Substitutions in a nanobody against a YcaO domain-containing protein

The target is a YcaO domain-containing protein from Bacillaceae, possibly just one domain of it. The site consists mostly of beta strands, bordered by loops and a little helix.

Target sequence: MKIRSIRKCVELEVFDIHIKRGFTIIIEVFNRSNDYVGFAMTTYQKYECFTGVGYHKNQKECALAAYNDLLSQISRDCTLK

Starting nanobody, 118 residues: QVQLVESGGGLVRPGGSLRLSCAASGSTDSIEFMGWYRQAPGKQRELVARISTGGLTNYADSVKGRFTISRDNAKNAVYLQMNSLKPEDTAVYYCNALEIGYRARAYWGQGTQVTVSS

Residues are numbered sequentially along each chain, with no antibody numbering scheme. All structures and effects come from computer prediction, and none has been confirmed by experiment.

At the start, the nanobody's Phe33 and Leu98 rest on the target's Phe30, and its CDR3 loop covers the target's Phe39. Nearby, the target's Glu28 forms a salt bridge with the nanobody's Arg50 and a hydrogen bond with its framework Tyr37. Each design is made from the best so far, the incumbent, and compared with it.

1. What does Y102F+A106Q do in CDR3? It scores below the starting design, which remains the incumbent. The nanobody's Tyr102 only grazes the target's Arg32 and Tyr55, while its Ala106 sits against the target's Phe39 and Thr51. The variant cannot be placed reliably. A longer, polar glutamine may fit poorly where a methyl group sat, though the loss of the tyrosine hydroxyl could also matter.

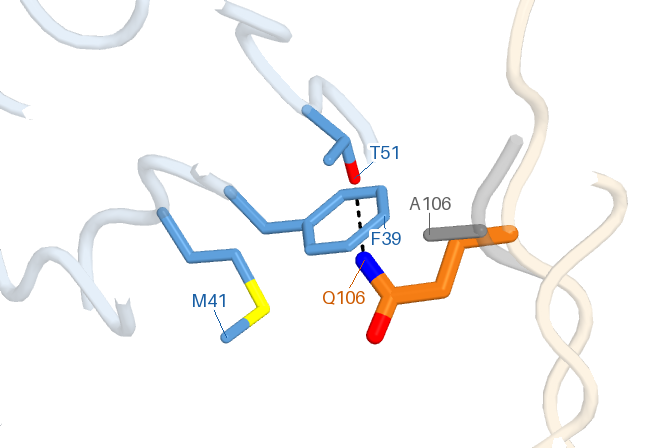
A106Q beside the target's Phe39, Met41 and Thr51, with the old side chain gray, the new one orange and target residues blue. The close-ups each come from a single predicted structure, whose polar contacts are dashed; only those that persist from model to model count as bonds in the text.

2. How does F33E+R105K fare? It is a poorer predicted binder and is dropped. The nanobody's Phe33, in CDR1, lies against the target's Phe30, whereas its Arg105, in CDR3, hardly reaches the target's Phe39. No dependable binding geometry emerges. Replacing an aromatic ring with a carboxylate beside a hydrophobic residue seems the likelier cause, but the substitutions are not separated.

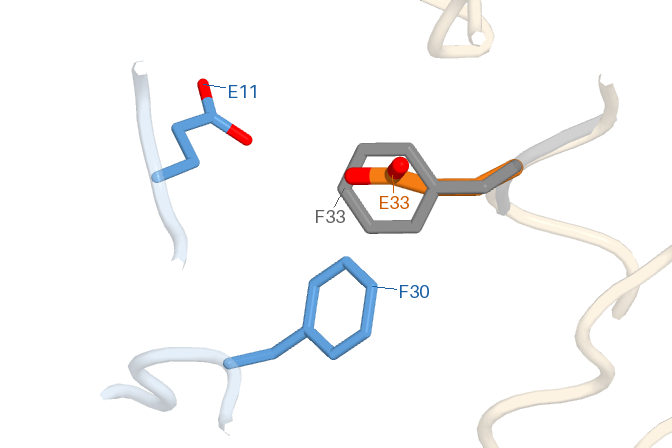
F33E laid onto the earlier design's pose, with the target's Glu11 and Phe30.

3. What follows from D29S+S52T, in CDR1 and CDR2? This design scores far above the start and becomes the incumbent. Nanobody position 29 has no consistent target contact before or after. Ser52 had none either, but Thr52, with its extra methyl group, meets the target's Val10.

The whole pose also shifts. The nanobody's Phe33 gains the target's Phe39, its Tyr37 trades the target's Met41 for Ile26, and its Arg45 replaces Gln44 against the target's Thr43. The hydrogen bond from its Gln39 to the target's Glu48 disappears. The gain may reflect this reseating, and neither substitution can take sole credit.

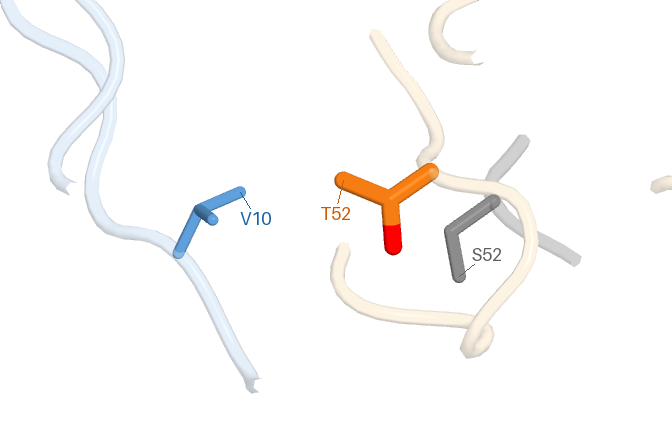
S52T with the target's Val10.

4. What is the effect of F33I+R50Y? It is predicted to weaken binding greatly, so the incumbent stays. The nanobody's Phe33 spans the target's Phe30 and Phe39, and its Arg50, in CDR2, lies along the target's Leu12 and Phe30 while pairing with Glu28. The variant's placement is uncertain. Isoleucine lacks the flat ring and tyrosine lacks the positive charge, so either could be responsible.

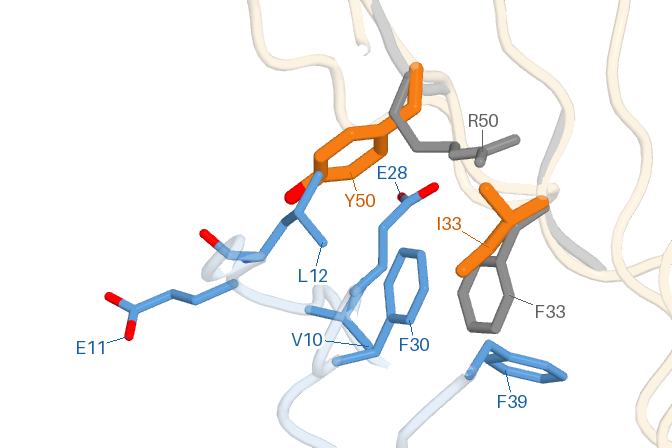
R50Y+F33I laid onto the earlier design's pose, with the target's Val10, Glu11, Leu12, Glu28, Phe30 and Phe39.

5. What about F33I+T52M? It scores far below the incumbent and is set aside, with no trustworthy pose. The nanobody again loses its ring against the target's Phe30 and Phe39, and a long methionine replaces the compact threonine beside the target's Val10. The recurrence of F33I casts suspicion on it, although crowding at position 52 is also possible.

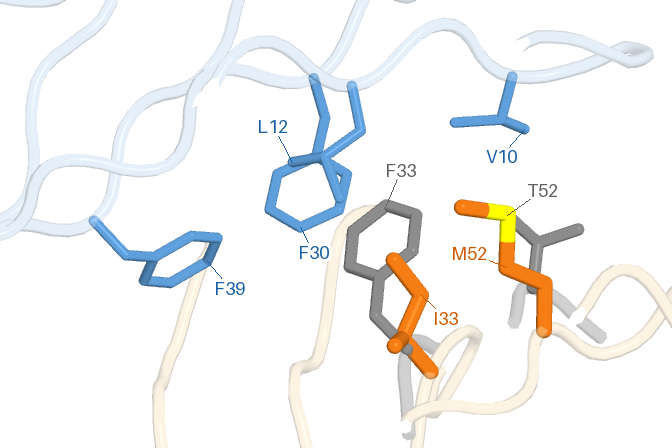
F33I+T52M with the target's Val10, Leu12, Phe30 and Phe39.

6. How does CDR3 respond to L98T+A104D? The pair is predicted to destabilize the complex severely and is not kept. The nanobody's Leu98 nestles among the target's Phe30, Phe39 and Met41, and its Ala104 now touches the target's Val53. The model finds no convincing arrangement for the variant. Threonine offers less hydrophobic surface and aspartate brings charge to a nonpolar contact, so both plausibly contribute.

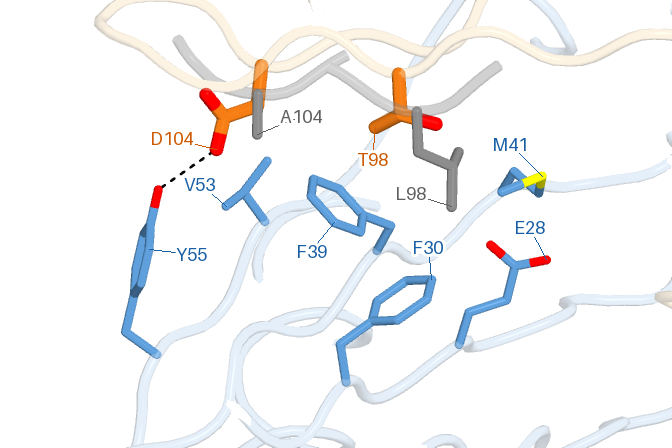
A104D+L98T with the target's Glu28, Phe30, Phe39, Met41, Val53 and Tyr55.

7. What happens with R50E+N58L in CDR2? The result is a much poorer predicted binder, and the incumbent stands. The nanobody's Arg50 pairs with the target's Glu28, and its Asn58 touches the target's Leu12. The variant's contacts cannot be read with confidence. Leucine should suit a hydrophobic neighbor, so the stronger suspect is the charge reversal, which would set like charges face to face.

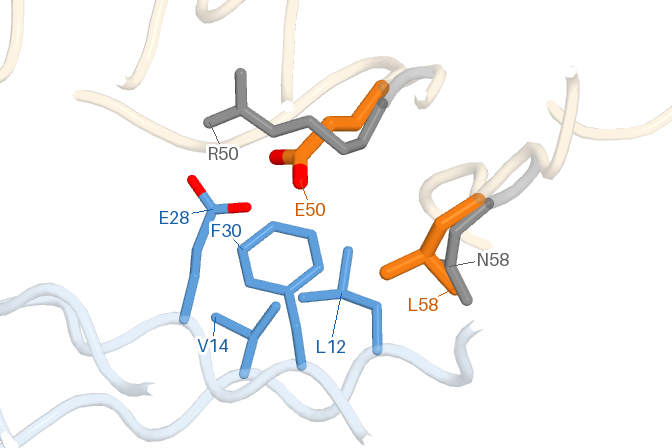
R50E+N58L laid onto the earlier design's pose, with the target's Leu12, Val14, Glu28 and Phe30.

8. What does R50K do by itself? It scores far below the incumbent and is discarded. Lysine keeps the salt bridge to the target's Glu28 and the contact with its Phe30 but loses its Leu12. The nanobody's framework Leu47 also parts from the target's Glu28. Positive charge alone is apparently insufficient: arginine's reach and broad, flat guanidinium group probably supply packing that lysine cannot.

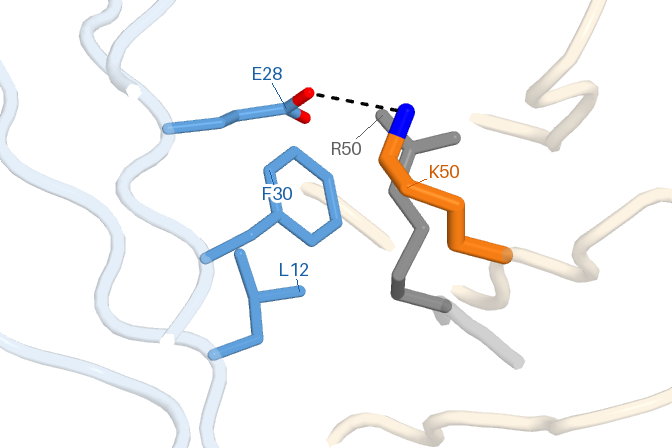
R50K with the target's Leu12, Glu28 and Phe30.

9. And A104W by itself? It is expected to hurt badly, so alanine stays. The nanobody's Ala104 touches the target's Val53, and tryptophan keeps that contact while adding the target's Phe39. These contacts do not explain the drop. The bulky ring may strain CDR3, and extra contact evidently does not guarantee a better design.

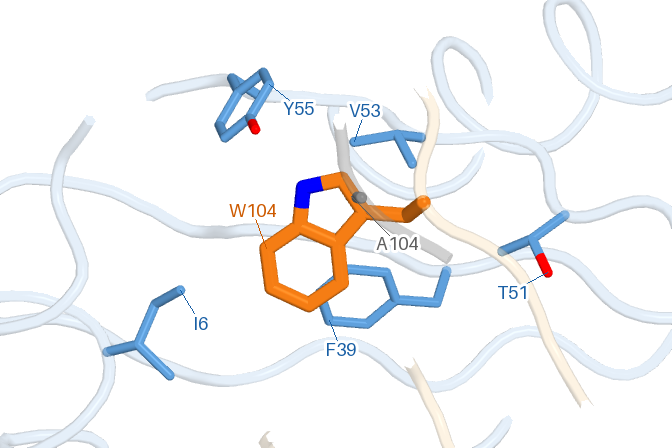
A104W with the target's Ile6, Phe39, Thr51, Val53 and Tyr55.

10. Where does T57A+L98I land? It scores far below the incumbent, which is retained. The nanobody's Thr57, in CDR2, has no persistent target contact, while its Leu98 fits against the target's Phe30, Phe39 and Met41. The variant's pose is unresolved. Isoleucine is similarly hydrophobic but branches nearer the backbone, as threonine does, so shape may matter at position 98. An effect of T57A on its loop cannot be excluded.

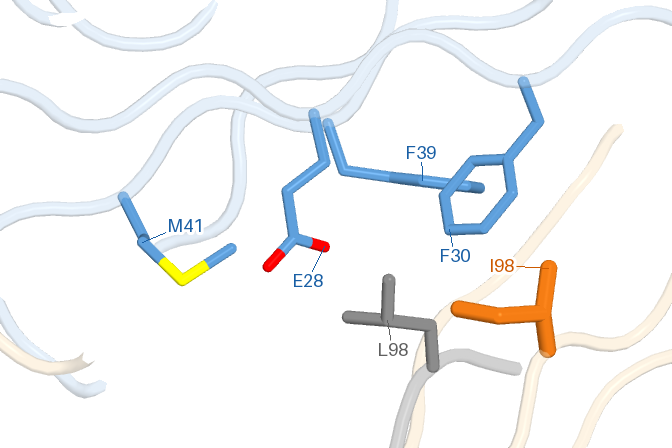
L98I with the target's Glu28, Phe30, Phe39 and Met41.

11. What comes of R50G+N96T? A large weakening of binding is predicted, and the design is dropped. Glycine removes the nanobody side chain that connects the target's Leu12, Glu28 and Phe30. The nanobody's Asn96, in CDR3, only brushes the target's Glu28 and Met41. No reliable pose is found, and given R50K, the missing arginine is probably explanation enough.

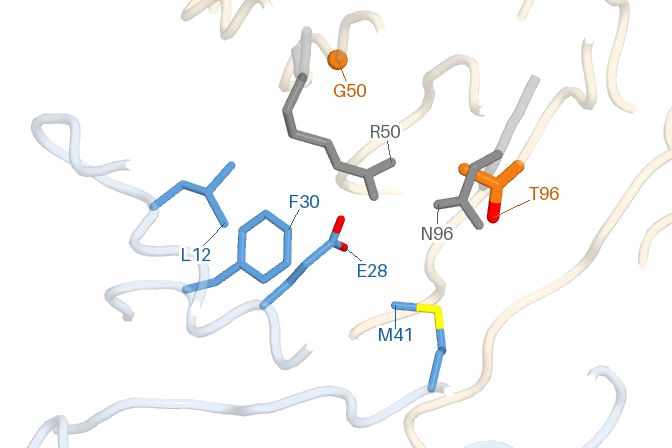
R50G+N96T with the target's Leu12, Glu28, Phe30 and Met41.

12. How does F33Y+L56F compare? It scores about level with the incumbent and is not adopted. The nanobody's Tyr33 preserves the contacts with the target's Phe30 and Phe39 and adds Val37. In CDR2, Phe56 meets the target's Arg7, whereas Leu56 met its Val10. Set beside the glutamate and isoleucine variants, this suggests that position 33 favors an aromatic ring, although opposing effects could cancel here.

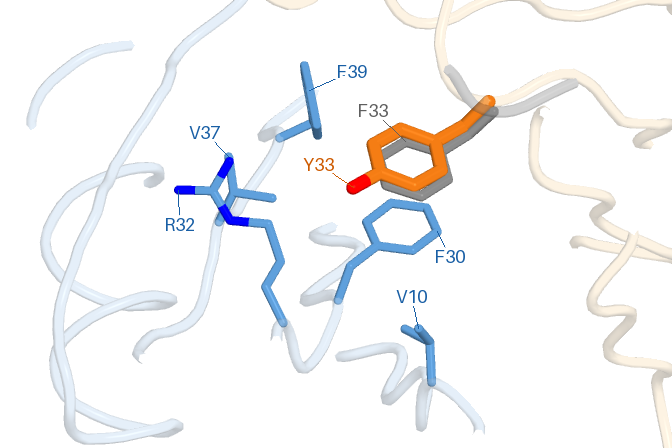
F33Y with the target's Val10, Phe30, Arg32, Val37 and Phe39.

13. What does T53S+N58W bring to CDR2? It is a better predicted binder and takes over as the incumbent. Nanobody position 53 makes no lasting target contact in either form. Its Asn58 touched the target's Leu12, whereas Trp58 spreads across the target's Val10, Leu12 and Val14. Covering this hydrophobic patch with a broad ring is a plausible source of the gain, though N58W is not tested alone.

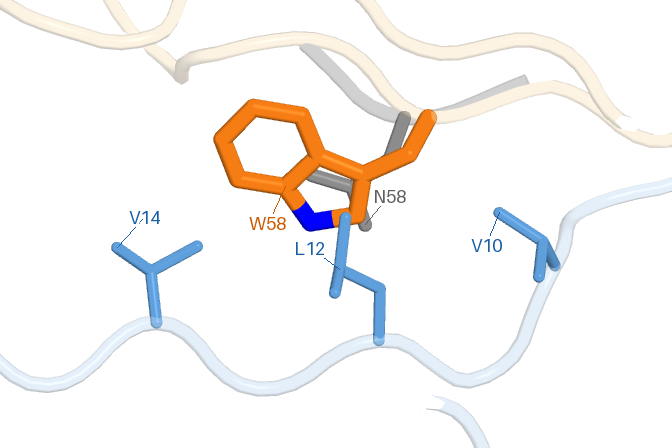
N58W with the target's Val10, Leu12 and Val14.

14. What is the result of R50S+Y59T? It is predicted to destabilize the complex greatly, and the incumbent holds. Serine can reproduce neither the salt bridge from the nanobody's Arg50 to the target's Glu28 nor its reach to Leu12 and Phe30. Threonine removes the CDR2 ring that rests on the target's Arg7. The variant has no well-defined placement, and both losses may count.

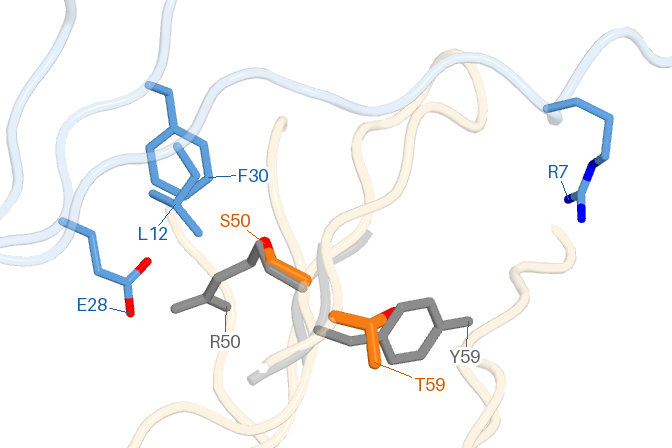
R50S+Y59T with the target's Arg7, Leu12, Glu28 and Phe30.

15. What does E99R do in CDR3? It is predicted to strengthen binding and is carried forward. Glutamate and arginine alike only skim the target's Phe39, while elsewhere the nanobody's framework Trp108 gains contact with the target's Glu48. The benefit belongs to this substitution, but its own contacts do not account for it. A change in loop conformation or longer-range electrostatics might.

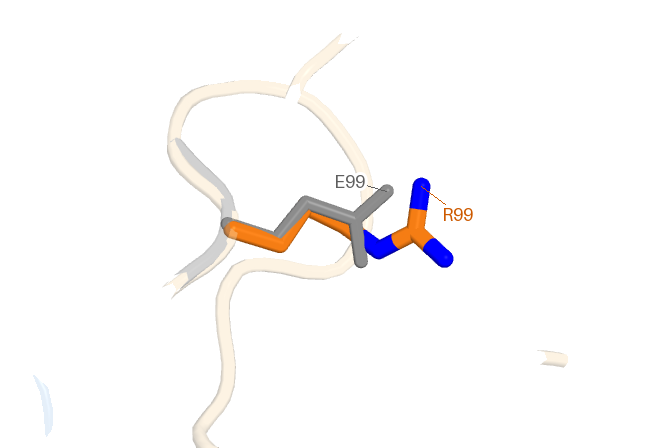
E99R, with no target residue close enough to be drawn.

16. How does L56W+W58Y turn out? It scores roughly the same as the incumbent, which stays. The nanobody's Leu56 touches the target's Lys8 and Val10, and Trp56 moves to Cys9, Glu11 and Leu12. At nanobody position 58, tyrosine keeps the target's Leu12 but gives up Val14. A backbone hydrogen bond between the nanobody's Thr57 and the target's Val10 is also lost. The new packing may simply offset these losses.

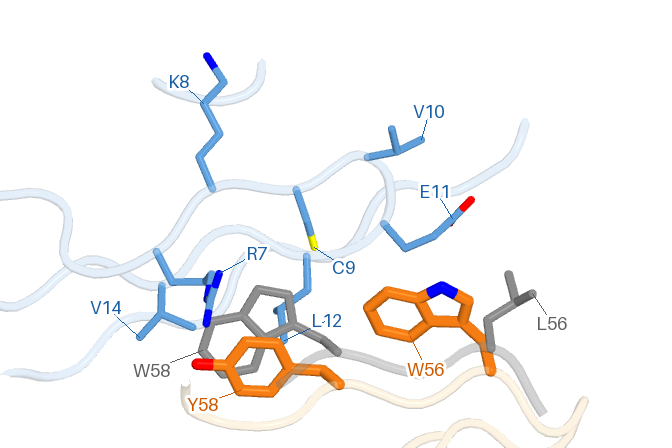
L56W+W58Y with the target's Arg7, Lys8, Cys9, Val10, Glu11, Leu12 and Val14.

The best design overall is design 15, carrying D29S+S52T+T53S+N58W+E99R. It is a far better predicted binder than the start, and its interface is modelled with confidence.

Final sequence: QVQLVESGGGLVRPGGSLRLSCAASGSTSSIEFMGWYRQAPGKQRELVARITSGGLTWYADSVKGRFTISRDNAKNAVYLQMNSLKPEDTAVYYCNALRIGYRARAYWGQGTQVTVSS

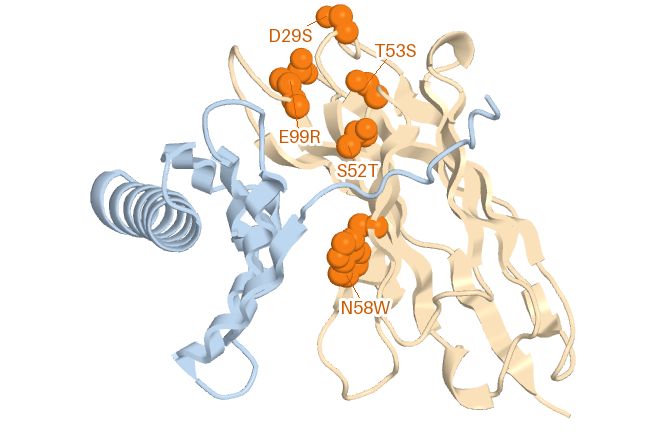
The whole final complex, with the target pale blue, the nanobody pale orange and side chains that differ from the start as orange spheres.

The predictions favor a binder that covers the target's Phe30, Phe39 and Met41 with an aromatic ring at position 33 and leucine at 98. They favor arginine at 50, pairing with the target's Glu28 while lying on its Leu12 and Phe30. Every design that replaces this arginine scores far lower, even with lysine.

Along the target's Val10, Leu12 and Val14, the favored binder has threonine at 52, a large aromatic residue at 58 and a backbone hydrogen bond from 57, while position 56 appears tolerant of different hydrophobic side chains. Arginine is preferred to glutamate at 99. The nanobody's framework completes the interface, with Tyr37 hydrogen bonded to the target's Glu28, Arg45 paired with its Glu48 and Trp108 on its Met41, though no substitution tests these.

The predictions argue for keeping the binder's small alanines at 104 and 106, most clearly against bulk at 104. On evidence from paired substitutions, they also argue against acidic residues at the hydrophobic contacts and against beta-branched side chains at 33 or 98.